# Designing a minibinder against holo-[acyl-carrier-protein] synthase

The target is bacterial holo-[acyl-carrier-protein] synthase, the enzyme that attaches a phosphopantetheine arm to acyl carrier protein.

Target sequence: MIHGIGIDTVEISKFKRAMDRWGDKLNARLFTPAELAYCLGQRSPERHLSARFAAKVSFFKALGRNVGYLEVEVAKDASGAPALLSKAIEKGMSVSVSISHDGDLSIAQTVIERAN

Starting binder, 72 residues: MKTYNSLRRELRRLYREAKRRGNDYRRDAIQKALWLLPALRDMVGEDNVDDIIEILRELFGDESLDEILEEL

Here is the predicted structure of the unmutated complex.
């Protein structure tokens, strides 16, 4: 049974301007070291980081509360698909996240399912 | 003088108003701003409210949130 659903979009160019202006301080407040290590090694870090920001917000919307940006990590599963890691994911919850891009937009959706 | 707490309080009030009026776009923008506030406070310090506002404008700047933040 679906417990919650959230979607969020982030304008990549706006996100990049904020990153360029506020630098590592902003990144350190929004992303785990593992996320930064992966994303900053990519050809277009702003696409990867903005997508993770959107994914975290979509998770907060699906959950119905903000658990902290550093308390959620966007990782990749064995197939290379995005997955959310967080202590806020309780036993009996299944969390699915999907990420897409369209032009200057990063788009993420999270579905939370709860088993009986 | 605008403080971190007064900014947060104003945003919470405007969130409730947007929710009551069914303005989903404005409600969503304010909620994202509220959810980011603790991280921004920890980043720049709660005495630097102008910097917090500027970061919110750069990250979430749209018609709805810009109007709120310009009203000070």
């Amino acid at each position: 049974m679906i417990h919650g659903i959230g979607i969020d979009t982030v304008e990549i160019s706006k996100f990049k301007r904020a990153m360029d202006r506020w630098g590592d301080k902003l990144n350190a407040r929004l992303f785990t070291p593992a996320e930064l290590a992966y994303c900053l090694g990519q050809r277009s870090p702003e696409r990867h980081l903005s997508a993770r920001f959107a994914a975290k917000v979509s998770f907060f919307k699906a959950l119905g509360r903000n658990v902290g940006y550093l308390e959620v990590e966007v990782a990749k599963d064995a197939s290379g698909a995005p997955a959310l890691l967080s202590k806020a994911i309780e036993k009996g919850m299944s969390v699915s996240v999907s990420i897409s891009h369209d032009g200057d937009l990063s788009i993420a959706q999270t579905v939370i399912e709860r088993a009986n | 003088m605008k403080t971190y707490n007064s900014l947060r309080r104003e945003l919470r009030r405007l969130y409730r108003e947007a929710k009551r009026r069914g303005n989903d776009y404005r409600r969503d923008a304010i909620q994202k701003a509220l959810w980011l506030l603790p991280a921004l406070r920890d980043m720049v310090g709660e005495d630097n409210v102008d910097d917090i506002i500027e970061i919110l404008r750069e990250l979430f700047g749209d018609e709805s949130l810009d109007e709120i933040l310009e009203e000070l």

The site on the target is mostly helical. It mixes hydrophobic side chains, including Phe15, Trp22, Leu26, Phe53 and Tyr69, with basic ones such as Lys14, Arg21, Arg29 and Lys61. A strand supplies the acidic Asp8, and a loop supplies Arg65 and Asn66. The binder meets this surface with its second and third helices and their adjoining loops.

All structures and outcomes here are computed, so each change in binding is a prediction rather than a measurement. Every mutant is compared with the template, the best design so far, and mutations are always in the binder.

## 1. Met43→Val and Glu58→Asp

Together, Met43→Val and Glu58→Asp are predicted to be harmful. Binder Glu58 forms a salt bridge with target Arg21 and a hydrogen bond with target Trp22; the shorter aspartate makes neither and rests against target Ala18. Valine also gives up methionine's contact with that tryptophan. Either loss could matter, and the starting design remains the template.

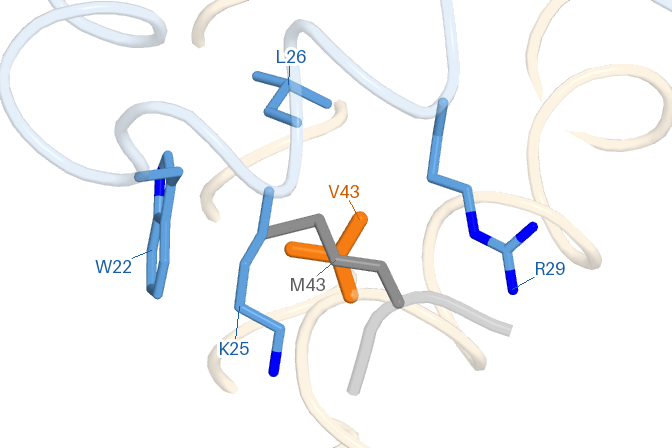
Met43→Val beside target Trp22, Lys25, Leu26 and Arg29, with the old side chain gray, the new one orange and target residues blue. In every panel, a dashed line is a polar contact in that particular model; only those that persist from model to model count as bonds in the text.

## 2. Leu36→Ile, Asp42→Gly and Glu58→Leu

The combination of Leu36→Ile, Asp42→Gly and Glu58→Leu is predicted to be helpful and becomes the template. Isoleucine keeps target Tyr69 and adds target Leu30 and Phe53, while glycine largely lets go of target Arg29. Binder Leu58 trades glutamate's polar bonds for packing against target Lys14, Arg17 and Ala18. Lysine and arginine have hydrocarbon stems, so even a basic patch can accommodate leucine. Better packing plausibly explains the gain, though no single mutation can claim it.

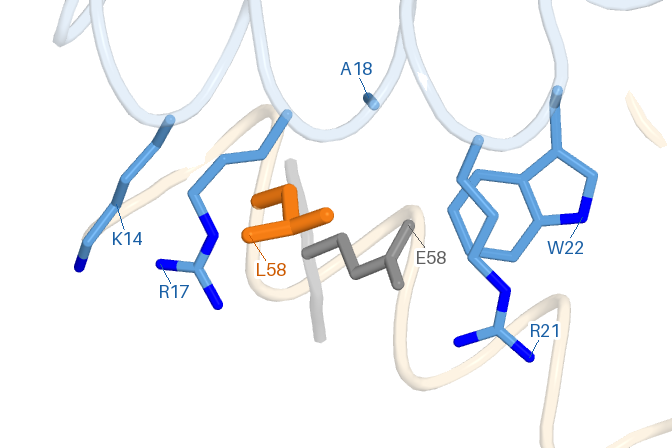
Glu58→Leu among target Lys14, Arg17, Ala18, Arg21 and Trp22.

## 3. Lys32→Arg

Lys32→Arg is predicted to be harmless, with no real gain. Both side chains form a salt bridge with target Asp8 and lie against target Val57 and Lys61, close to the latter's like charge. One long, positive residue apparently stands in for the other. The template keeps lysine.

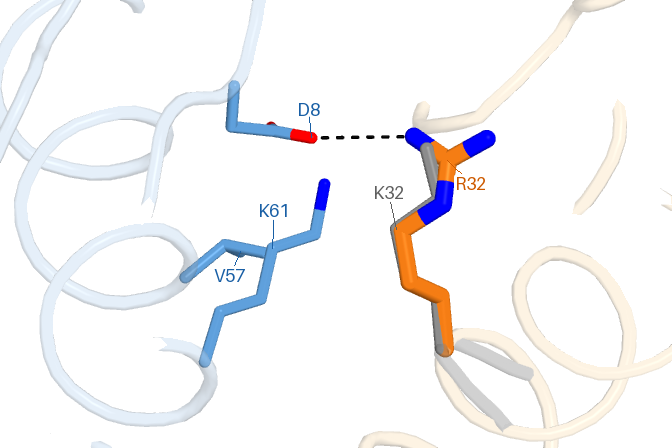
Lys32→Arg with target Asp8, Val57 and Lys61.

## 4. Lys32→Ser, Ile55→Phe and Phe60→Ile

A mutant carrying Lys32→Ser, Ile55→Phe and Phe60→Ile is predicted to be harmful and is dropped. Serine, short and uncharged, loses the salt bridge to target Asp8, and binder Ile60 loses contact with target Phe53. The new ring at binder position 55 keeps target Trp22 and adds Ala18. The missing salt bridge is a reasonable suspect, but the three effects cannot be separated.

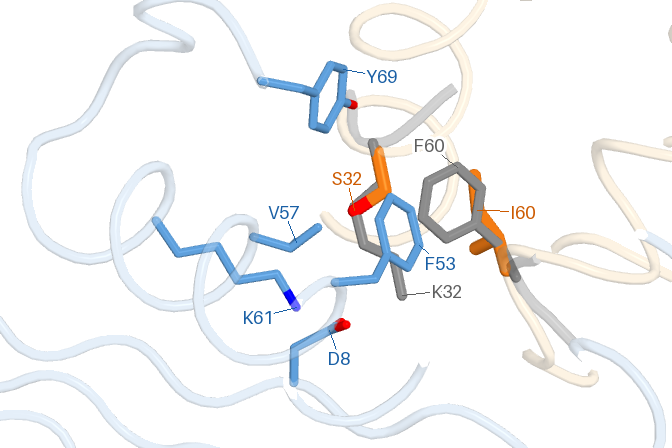
Lys32→Ser and Phe60→Ile near target Asp8, Phe53, Val57 and Lys61.

## 5. Gly42→Arg

On its own, Gly42→Arg is predicted to be harmful. The new residue makes a backbone hydrogen bond to target Arg29 but brings a positive charge close to it, and binder Ala39 and Arg41 lose their backbone bonds to that residue. Salt bridges also rearrange elsewhere. Repulsion and a disturbed loop probably outweigh the new bond, and glycine stays.

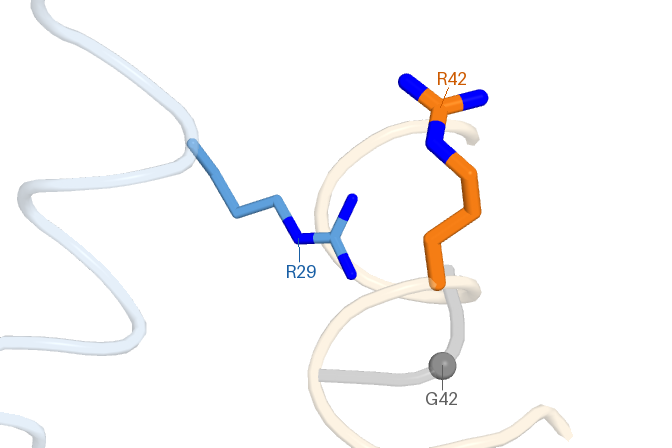
Gly42→Arg next to target Arg29.

## 6. Ser6→Glu and Met43→Val

Pairing Ser6→Glu with Met43→Val is predicted to be helpful, and both are carried forward. Binder position 6 has no lasting target contact before or after. Valine meets the same target residues as methionine (Trp22, Lys25, Leu26 and Arg29), while backbone bonds to that arginine disappear. These contacts do not explain the gain. Notice that the same valine appeared in mutant 1: a combination's outcome is no verdict on each member.

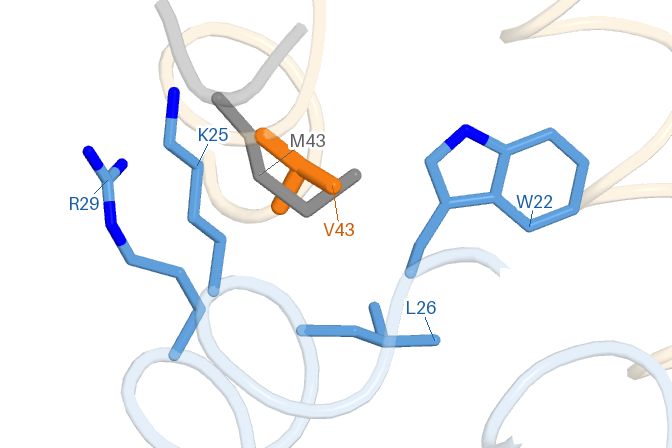
Met43→Val against target Trp22, Lys25, Leu26 and Arg29.

## 7. Val44→Pro

The loop mutation Val44→Pro is predicted to be helpful and joins the template. Proline only grazes target Trp22, where valine made fuller contact, yet binder Ala39 and Arg41 regain their backbone hydrogen bonds to target Arg29. Because its ring restricts the backbone, proline may hold the loop in a shape that suits those bonds.

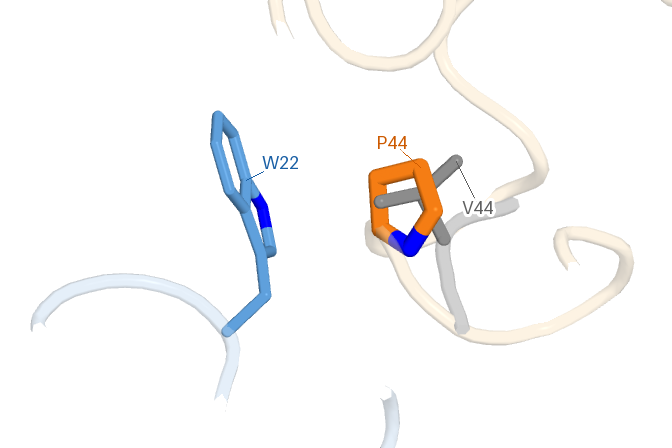
Val44→Pro beside target Trp22.

## 8. Lys32→Arg and Gly61→Ala

Lys32→Arg with Gly61→Ala is predicted to be harmless, leaving the template as it is. This time arginine loses the salt bridge to target Asp8 and the contact with target Val57, while alanine settles against target Glu11. A loss and a gain may cancel, or both may be small.

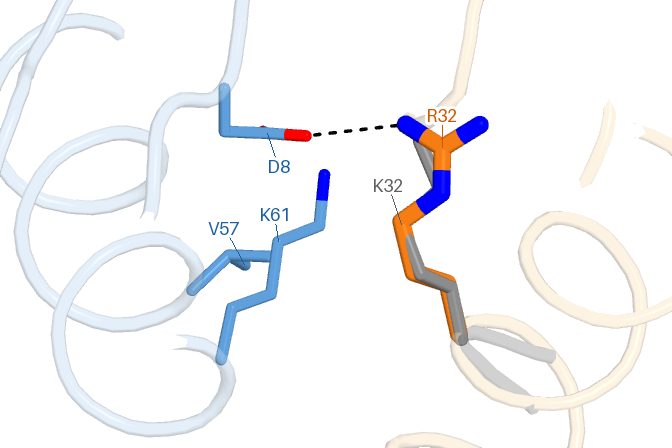
Lys32→Arg near target Asp8, Val57 and Lys61.

## 9. Trp35→Thr and Leu58→Tyr

Trp35→Thr and Leu58→Tyr together are predicted to be very harmful, and neither is kept. Binder Trp35 spreads across target Phe60, Lys61, Arg65 and Asn66, with a backbone hydrogen bond to the last. Threonine gains target Tyr69 but loses that bond and both basic neighbors. At binder position 58, tyrosine shifts from target Lys14 toward Trp22. Either change could account for the damage.

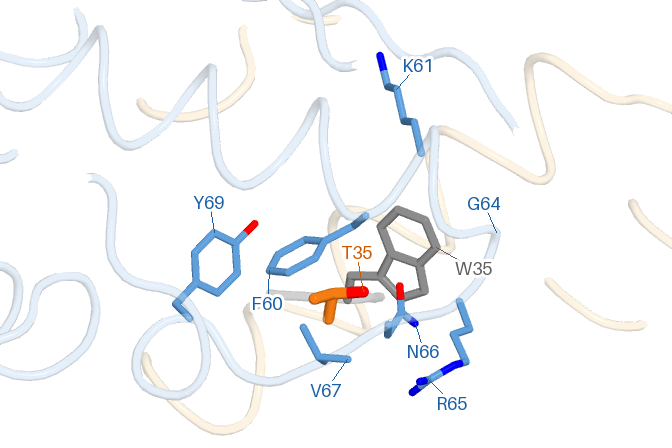
Trp35→Thr with target Phe60, Lys61, Arg65, Asn66 and Tyr69.

## 10. Asp51→Leu and Leu58→Phe

Combining Asp51→Leu with Leu58→Phe is predicted to be strongly harmful. Leucine at binder position 51 still touches target Trp22 but cannot replace aspartate's salt bridge to target Arg21, which now pairs with binder Glu54. Phenylalanine, like tyrosine before it, leaves target Lys14, and it loses Arg17 too. A flat ring may fit this patch poorly, though the lost charge confounds the comparison. The template stands.

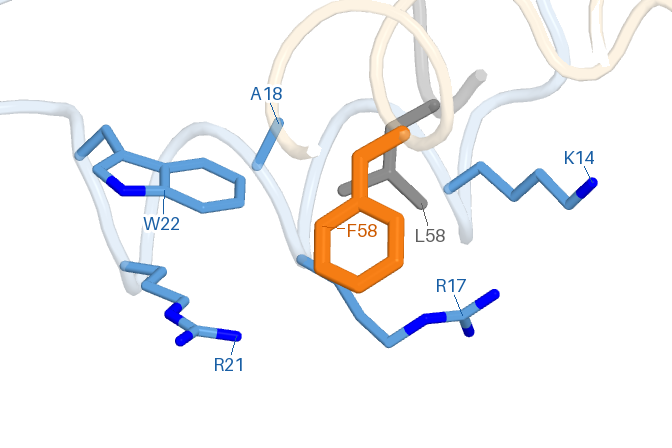
Leu58→Phe among target Lys14, Arg17, Ala18, Arg21 and Trp22.

## 11. Leu40→Ile and Val43→Leu

The pair Leu40→Ile and Val43→Leu is predicted to be harmful and is set aside. Binder position 40 still only brushes target Leu26 and Arg29, and position 43 keeps all its partners, so the contacts offer no explanation. Both mutations move a side-chain branch point, which could alter local shape.

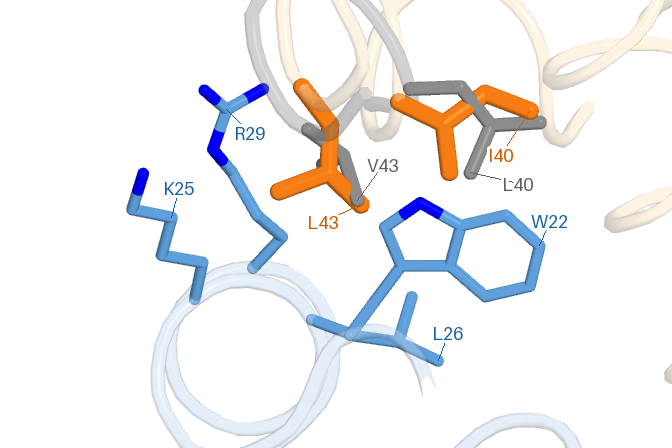
Val43→Leu and Leu40→Ile by target Trp22, Lys25, Leu26 and Arg29.

## 12. Val43→Leu and Phe60→Asp

Val43→Leu alongside Phe60→Asp is predicted to be harmless, but is not adopted. Leucine loses target Trp22 and Leu26, and aspartate abandons target Phe53. New hydrogen bonds may compensate: binder Lys32 reaches the backbone of target Thr9, and the backbone of binder Trp35 reaches target Tyr69. In this setting, the binder's Phe60 appears dispensable.

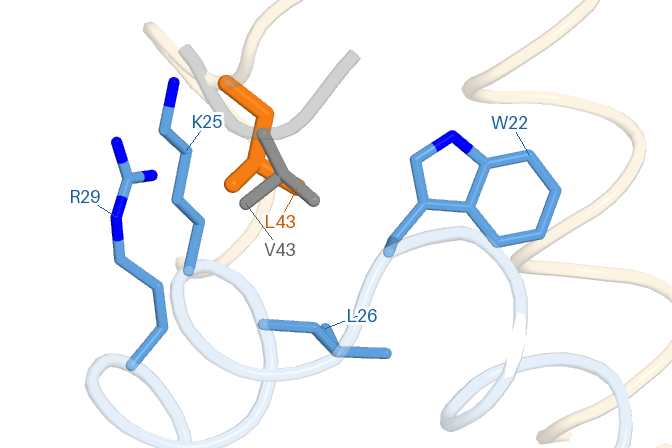
Val43→Leu with target Trp22, Lys25, Leu26 and Arg29.

## 13. Leu72→Ile

At the binder's C-terminus, Leu72→Ile is predicted to be harmless. Neither residue makes a stable contact with the target, so a neutral result is unsurprising for such similar side chains. Leucine is retained.

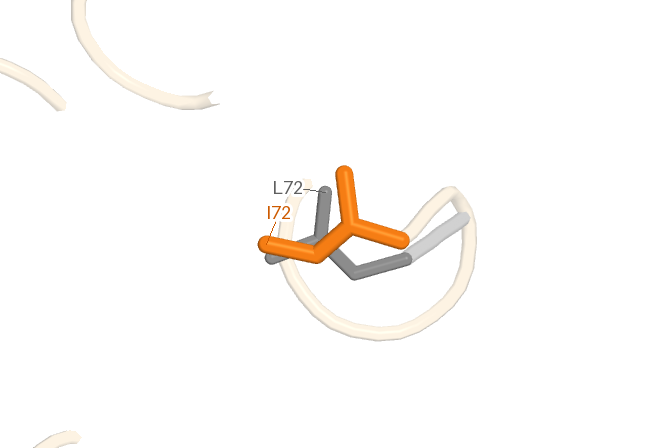
Leu72→Ile, with no target residue near enough to draw.

## 14. Asp24→Ala and Gly61→Ala

Asp24→Ala plus Gly61→Ala is predicted to be helpful, and both enter the template. Binder Gly61 only skims target Glu11 and Lys14, whereas alanine, with its added methyl group, sits against target Thr9. Binder position 24 stays off the interface, although alanine might stabilize its helix. Since Gly61→Ala was also part of the neutral mutant 8, the credit remains unassigned.

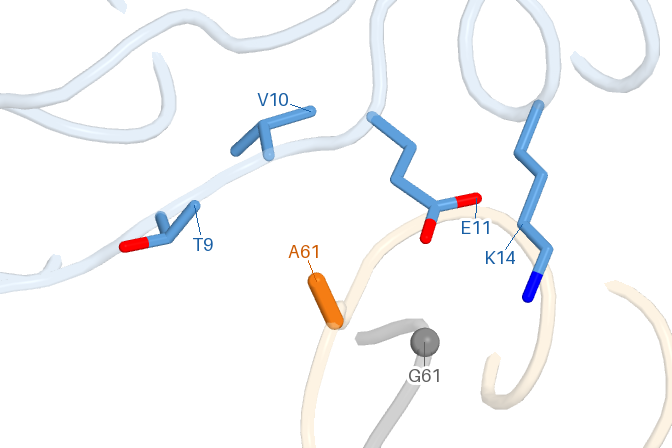
Gly61→Ala near target Thr9, Val10, Glu11 and Lys14.

## 15. Trp35→Gln

The single mutation Trp35→Gln is predicted to be harmless. Glutamine keeps target Phe60 and Asn66, loses target Lys61 and Arg65, and exchanges the hydrogen bond with Asn66 for one to the backbone of target Val67. Its amide may make up for the reduced packing, so a large ring seems optional here. With nothing gained, the template keeps tryptophan.

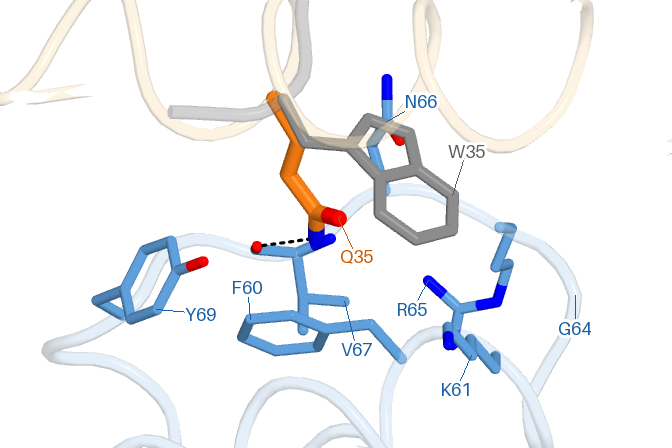
Trp35→Gln with target Phe60, Lys61, Arg65, Asn66 and Val67.

## 16. Asp51→Val and Leu58→Trp

Introduced together, Asp51→Val and Leu58→Trp are predicted to be very harmful and are discarded. Valine removes the salt bridge to target Arg21. Tryptophan retains all of leucine's partners and adds target Trp22, but binder Gly42 loses its backbone bond to target Lys25. Touching more residues need not mean fitting better: crowding, the missing charge or both may be responsible.

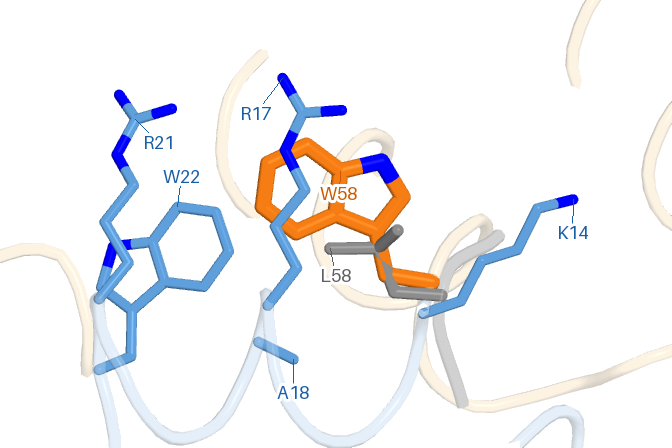
Leu58→Trp among target Lys14, Arg17, Ala18, Arg21 and Trp22.

## 17. Arg57→Lys and Leu59→Ala

The double mutation Arg57→Lys and Leu59→Ala is predicted to be severely harmful. Binder position 57 keeps its charge and its glancing contact with target Lys14. Binder Leu59, however, nestles among target Phe15, Leu26 and Phe53, and alanine reaches only the first. Underfilling this hydrophobic patch is the likelier cause, though it is not tested alone. The template is unchanged.

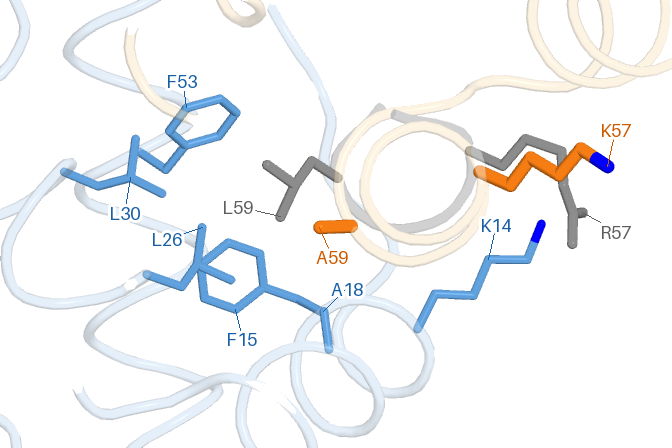
Leu59→Ala and Arg57→Lys near target Lys14, Phe15, Leu26 and Phe53.

## 18. Trp35→Tyr and Leu58→Val

Trp35→Tyr with Leu58→Val is predicted to be highly harmful and goes no further. Tyrosine holds the target loop at Arg65 and Asn66 but loses target Phe60 and Lys61. Valine, shorter than leucine and less favorable in a helix, loses target Arg17. The tolerance of glutamine at binder position 35 casts suspicion on valine, but does not clear tyrosine, because glutamine kept target Phe60.

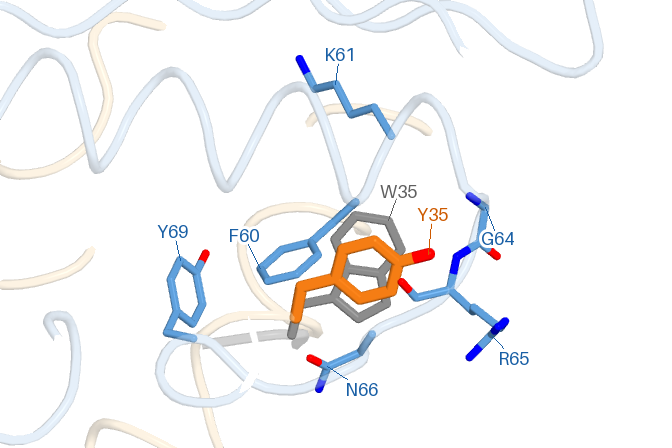
Trp35→Tyr beside target Phe60, Lys61, Arg65 and Asn66.

## 19. Ile36→Val

Ile36→Val is predicted to be harmless. The smaller residue keeps target Phe53 and Tyr69 while losing target Leu30, and the backbone bond from binder Gly42 to target Lys25 also goes. Neither lost contact seems essential. The template retains isoleucine.

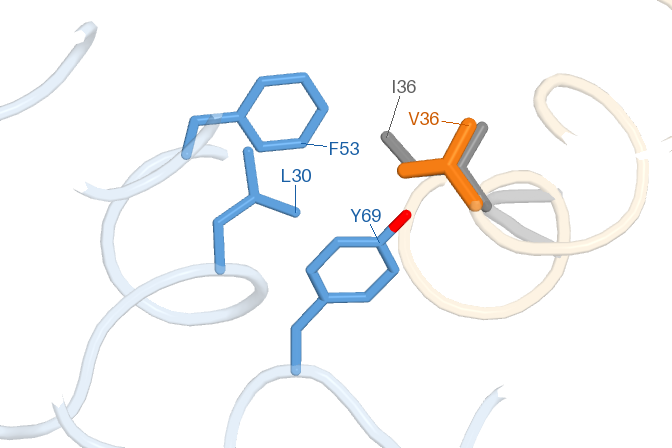
Ile36→Val against target Leu30, Phe53 and Tyr69.

## The final design and what the target wants

The best design is mutant 14, predicted to bind far better than the start. It carries Ser6→Glu, Asp24→Ala, Leu36→Ile, Asp42→Gly, Met43→Val, Val44→Pro, Glu58→Leu and Gly61→Ala, and its interface is modelled with confidence.

Final sequence: MKTYNELRRELRRLYREAKRRGNAYRRDAIQKALWILPALRGVPGEDNVDDIIEILRLLFADESLDEILEEL

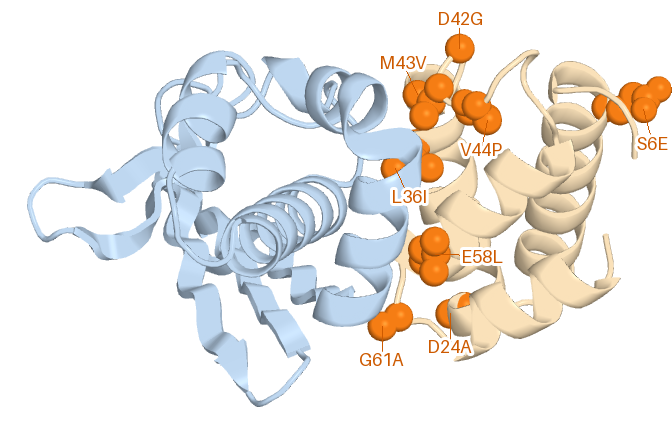
The final complex, with the target pale blue, the binder pale orange and side chains that differ from the start as orange spheres.

On the binder's third helix, the predictions favor leucine at 58, against target Lys14, Arg17 and Ala18, and leucine at 59, among target Phe15, Leu26 and Phe53. They also favor aspartate at 51, which pairs with target Arg21 and joins binder Glu54 and Ile55 around target Trp22. Aromatics or valine at 58, alanine at 59 and hydrophobic residues at 51 all accompany large predicted losses, though always alongside another mutation.

On the second helix, the predictions favor a long, positive side chain at 32 facing target Asp8, tryptophan or glutamine at 35 against target Phe60 and Asn66, and isoleucine or valine at 36 against target Phe53 and Tyr69. In the loop between these helices, they favor Gly42, Val43 and Pro44, with the nearby backbone free to hydrogen-bond to target Arg29, and they disfavor arginine at 42, which sets positive charge against positive charge.